Client: An arginine stands out on a largely hydrophobic patch of helices and strands in my target, a palmitoyl-protein hydrolase from Euteleostomi.

The target sequence is: MGGAMALHLVYRYHQDVAGIFALSSFLNKDSVVYQAVENASQQPLPELLQCHGKVDELVFHSWAEETYSLLKKAGLSTSFHSFPDLNHQLCRQELELLRSWILKKVSL

My starting 74-residue minibinder is: MRIRELEKEDEEIGVRLIFILEFDDDNNLVGGPIKPRPEKKLTKGEKRRVRKLAEKFLDRFEELVEELRYENNQ

Consultant: That is target R99, which forms salt bridges with D59 and E62 on the binder's helix. The binder's third strand pairs with the target backbone from A18 to L23. Every structure and binding effect here is a computational model's presumably reasonable guess, not a measurement.

Client: What about R to Q at position 69? That helix arginine just grazes target L90.

Consultant: Predicted binding is about the same, so the parent sequence stays. Glutamine grazes L90 too, suggesting that the charge contributes little here.

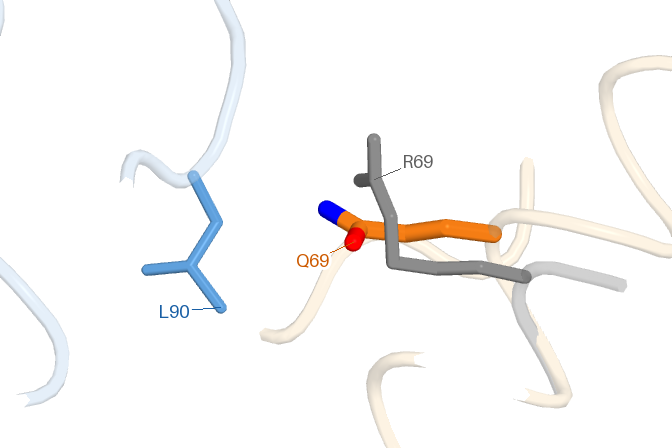
R to Q at position 69 beside target L90, with the old side chain gray, the new one orange and target residues blue. These views use one predicted model apiece and draw its polar contacts as dashes; the text counts only contacts that most of the models share.

Client: Take L to Q at position 17, E to K at 55 and L to V at 58. Binder L17 touches target V106, E55 touches L103, and L58 touches R99, I102 and L103.

Consultant: This variant brings a large predicted loss, and no reliable pose emerges. Weakened hydrophobic packing or a positive charge near target R99 could be responsible, but the mutations cannot be separated.

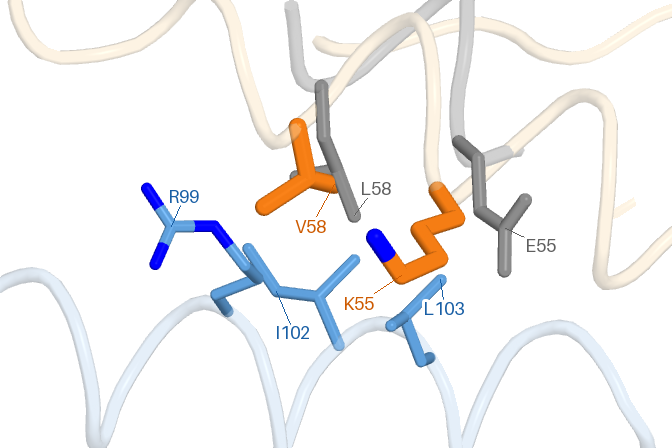
L to V at position 58 and E to K at 55, with target R99, I102 and L103.

Client: And M to E at position 1, L to P at 29 and I to V at 34? Binder M1 touches target M5, L29 meets F21 and L23, and I34 pairs with A18 and G19 while contacting F21, W101 and I102.

Consultant: The calculation is indifferent, so none is kept. The glutamate finds no lasting contact, proline meets target L90, and valine loses F21 but keeps the backbone pairing, which may be what counts.

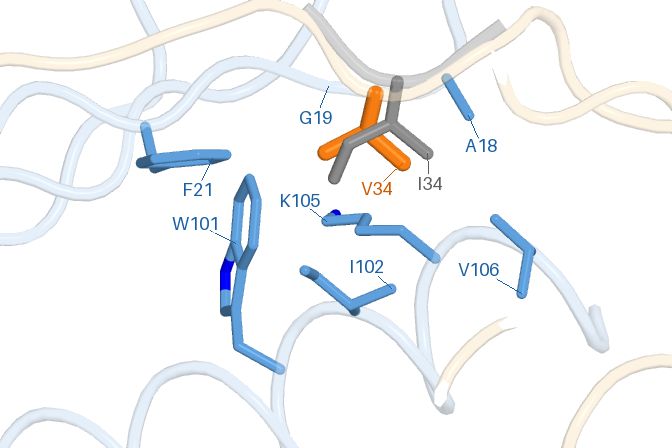
I to V at position 34, with target residues including A18, G19, F21, W101 and I102.

Client: How does F to L at position 19 fare? The phenylalanine, on the second strand, rests against target I102.

Consultant: It outperforms the parent sequence in silico and takes its place. Leucine still touches I102, while binder F61 gains target L95 and I102, and binder I34 gains K105. The smaller side chain may let its neighbors settle closer.

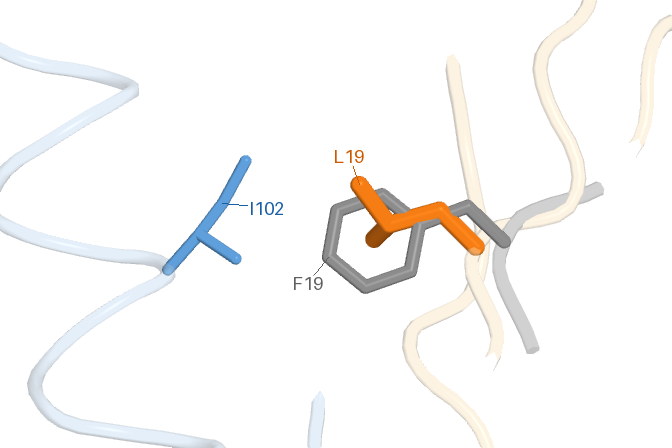
F to L at position 19, with target I102.

Client: Consider E to D at position 22, L to Y at 58 and R to M at 69. Binder E22 contacts target G3 and M5 and hydrogen-bonds to A6's backbone, L58 sits against R99, I102 and L103, and R69 now bonds to L90's backbone.

Consultant: Predicted binding is much weaker. Aspartate retains backbone bonding, but tyrosine loses target L103, methionine loses the L90 bond, and binder V30 unpairs from target L23. Tyrosine's bulk is one possible cause among several.

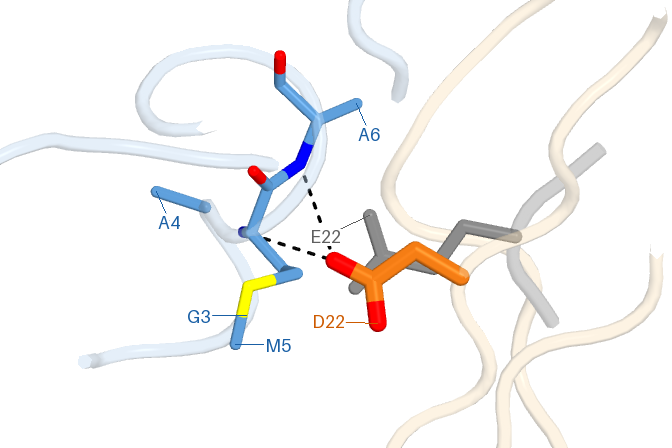
E to D at position 22, with target G3, A4, M5 and A6.

Client: What of E to D at position 55? The glutamate touches target L103 and has a backbone hydrogen bond with R99.

Consultant: No real change is predicted, and E stays. Aspartate trades the L103 contact for a salt bridge with R99, plausibly an even exchange.

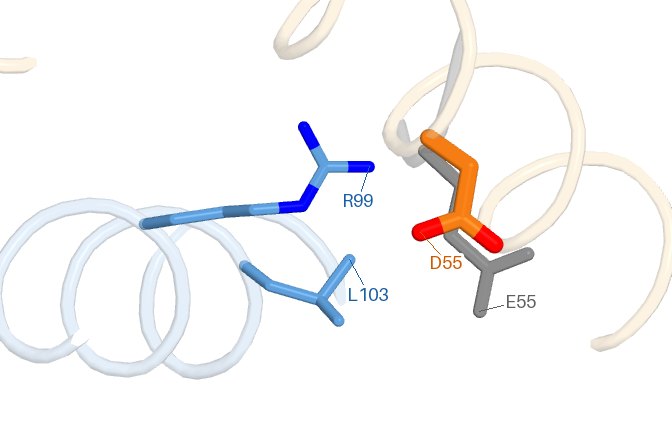
E to D at position 55, with target R99 and L103.

Client: And L to F at position 17, where the second-strand leucine leans on target V106?

Consultant: That is predicted to diminish binding. Phenylalanine still reaches V106, but the pose shifts, and binder L19 and L21 lose target I102 and F21 respectively. The ring may be too bulky for the earlier fit.

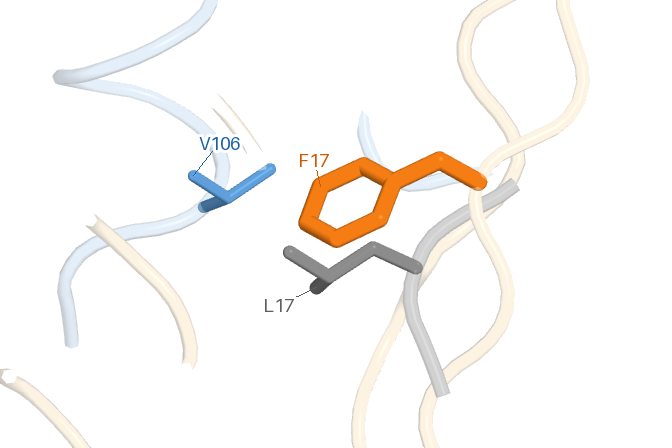
L to F at position 17, with target V106.

Client: On the same strand comes L to R at position 21. The leucine lies against target F21.

Consultant: The variant underperforms in silico. Arginine finds no stable partner, and the binder shifts, losing its L17 contact with target V106. A charged side chain is probably a poor substitute beside that aromatic ring.

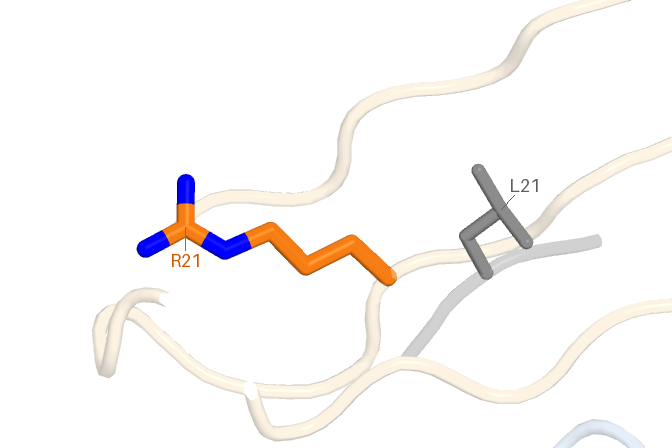
L to R at position 21, with the old binder overlaid on the new pose and no target residue near enough to draw.

Client: What about L to F at position 58 alone, at the helix contact with target R99, I102 and L103?

Consultant: The calculation disfavors it. The ring gains target L98 but loses L103, and binder E62 loses its salt bridge with R99. Leucine seems to fill this space without disturbing the neighboring charge pair.

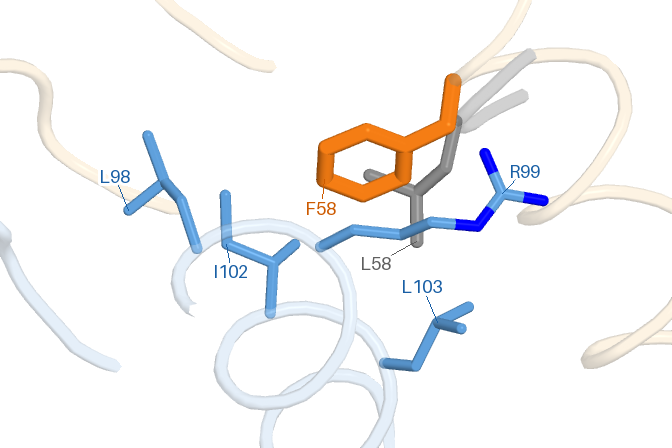
L to F at position 58, with target L98, R99, I102 and L103.

Client: How about D to E at position 24? That second-strand aspartate only brushes target H88.

Consultant: It gives a predicted gain and joins the parent sequence. Glutamate touches target M1 in a shifted pose, where binder L19 meets target F21 and I20 meets target L9. Extra reach may help, though other contacts disappear and the cause is unclear.

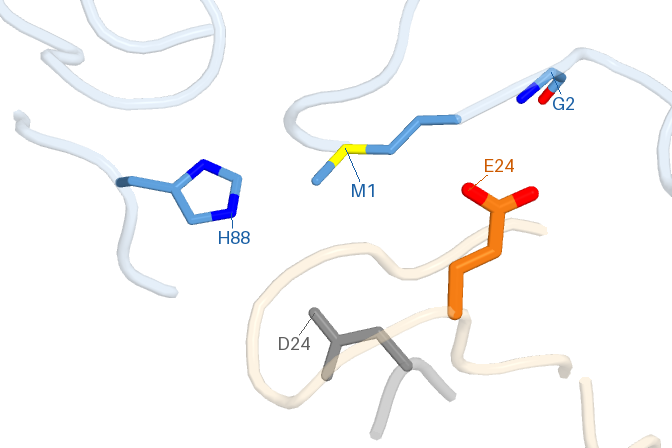
D to E at position 24, with target M1, G2 and H88.

Client: Take P to I at position 33, P to L at 36 and V to I at 65. In this pose, binder P33 bonds to target A18's backbone and touches I102 and V106, P36 touches V106 and L108, and V65 touches L95.

Consultant: Together they are predicted to boost binding, and all carry forward. The pose moves again, placing binder I33 among target A6, L9, V10, V17 and I20. Binder L36 skims V106, I65 keeps L95, and E24 now hydrogen-bonds to H88. Filling that hydrophobic cluster and freeing strand amides from proline could both help, but no mutation is isolated.

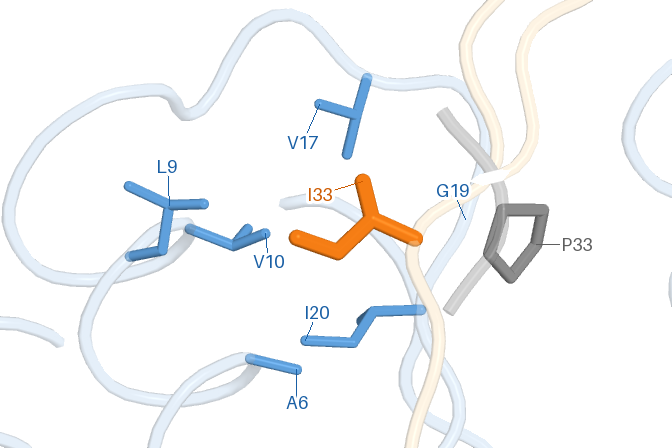
P to I at position 33, with the old binder overlaid on the new pose beside target A6, L9, V10, V17, G19 and I20.

Client: And M to N at position 1, N to G at 27 and K to R at 40? Of these, only the methionine has a steady contact, with target M5.

Consultant: Predicted binding hardly moves, so they are left out. Asparagine skims target G2 and G3, while the other two remain unengaged. These positions look peripheral.

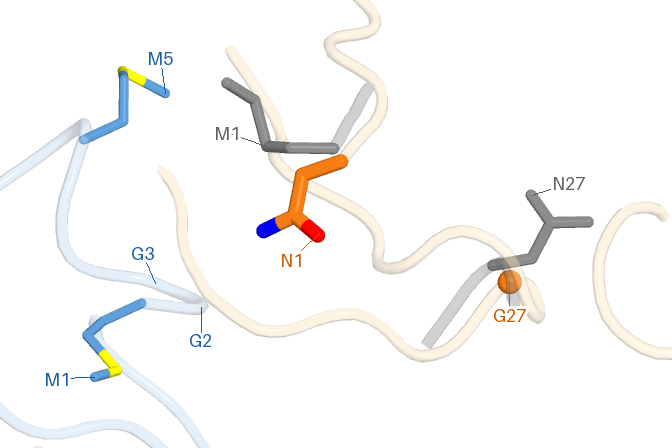
M to N at position 1 and N to G at 27, with target M1, G2, G3 and M5.

Client: What happens with E to Q at position 24? The glutamate lies against target H88 and hydrogen-bonds to it.

Consultant: The variant underperforms badly in silico. Glutamine leaves H88 and only grazes target M1, and binder L29 loses target F21. Since the shorter aspartate also does less well than glutamate, both charge and length probably matter.

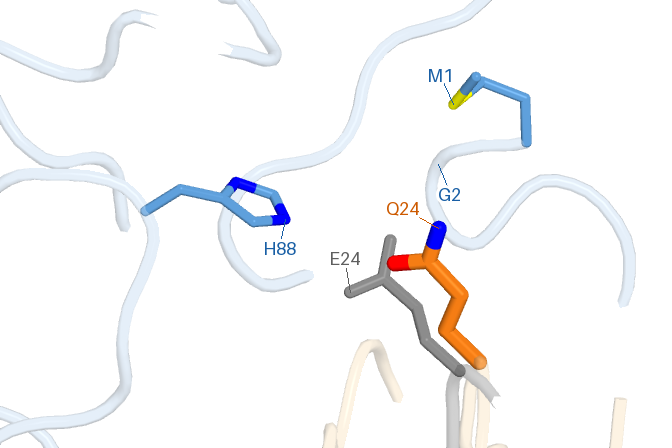
E to Q at position 24, with target M1, G2 and H88.

Client: Consider L to F at position 29 with G to E at 31, both on the third strand. The leucine contacts target F21 and L23, and the glycine brushes F21, A22 and L23.

Consultant: The pair is strongly disfavored by the calculation. Phenylalanine moves to target G2, G3 and V59, and glutamate bonds to the backbone of A4, M5 and A6. Binder L17 and L19 lose their hydrophobic contacts, so added bulk at either position may displace the sheet.

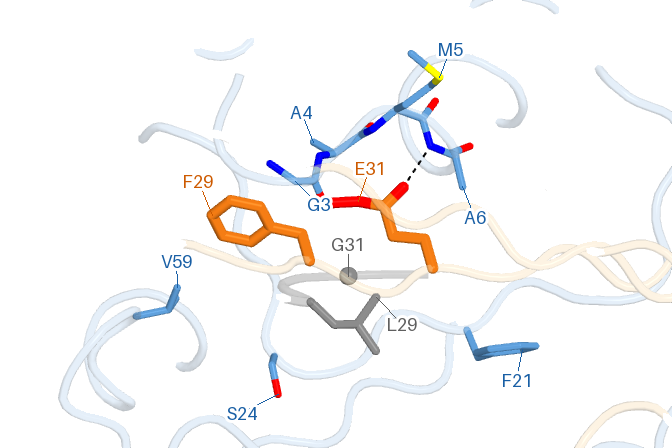
L to F at position 29 and G to E at 31, with the old binder overlaid on the new pose near target residues including G3, A6, F21 and V59.

Client: And G to A at position 31 with P to V at 38? The glycine brushes target F21 through L23, and the proline has no lasting contact.

Consultant: Predicted binding is stronger, and both enter the parent sequence. Alanine touches target G3, valine reaches L108, and binder L36 settles against V106. Modest hydrophobic additions seem to suit both ends of this strand, though either could supply the gain.

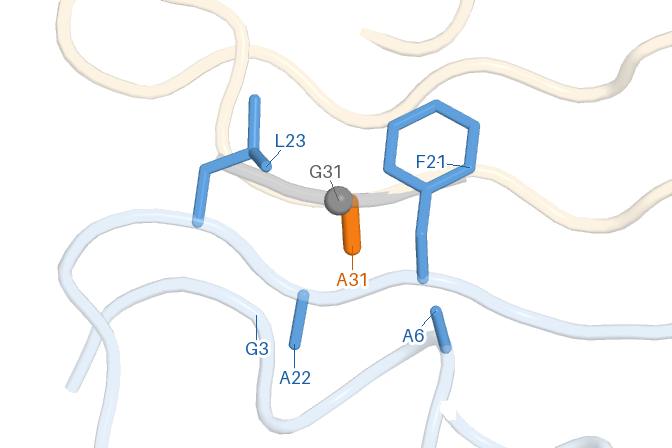
G to A at position 31, with target G3, A6, F21, A22 and L23.

Client: What about R to Q at position 69 in this background? The arginine touches target L90 and C91, bonds to L90's backbone and lies near R92.

Consultant: The calculation rates it about equal, so R stays. Glutamine keeps the hydrogen bond but loses the packing, perhaps offsetting any relief from charge repulsion.

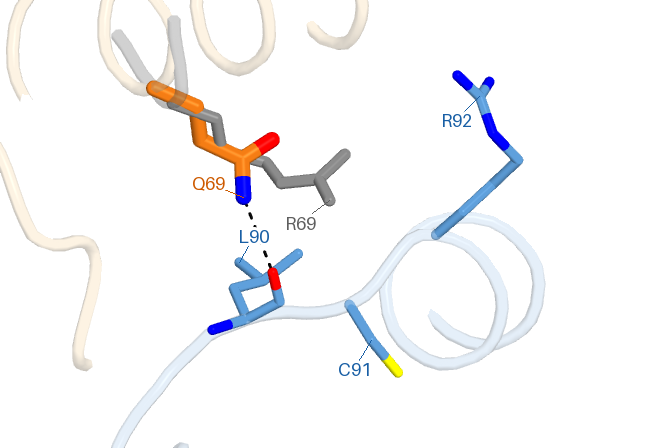
R to Q at position 69, with target L90, C91 and R92.

Client: Which design is best overall?

Consultant: The parent sequence carrying L19, E24, A31, I33, L36, V38 and I65 far outperforms the start in silico, with a confidently modelled interface.

Its sequence is: MRIRELEKEDEEIGVRLILILEFEDDNNLVAGIIKLRVEKKLTKGEKRRVRKLAEKFLDRFEELIEELRYENNQ

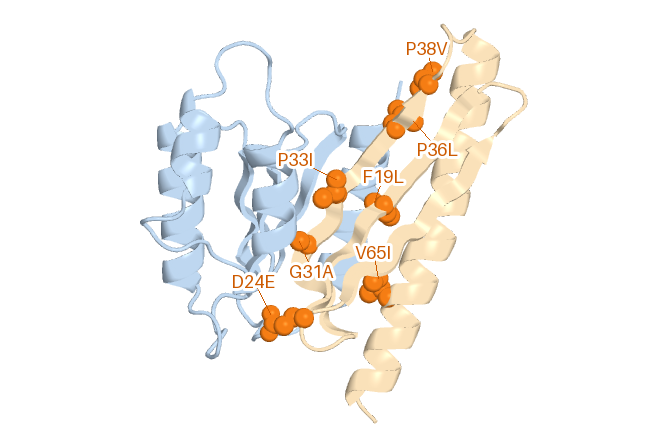
The final complex, with the target pale blue, the binder pale orange and side chains that differ from the start as orange spheres.

Client: So what does this target want?

Consultant: The predictions favor a binder strand, positions 30 to 34, paired with the target backbone from A18 to L23 and flanked by aliphatic side chains. Binder I33 fills the cluster around target L9 and V10, I34 meets W101 and I102, and L17, L36 and V38 cover V106 and L108. On the helix, they favor leucine at 58, with acidic residues at 59 and 62 facing target R99. Leucine is also preferred at 19 and glutamate at 24, although neither holds a steady contact in the final model.

They argue against phenylalanine at 17, 19 or 58, arginine at 21, glutamine at 24, and combined bulk at 29 and 31. Positions 1, 27, 40 and 69 appear more forgiving.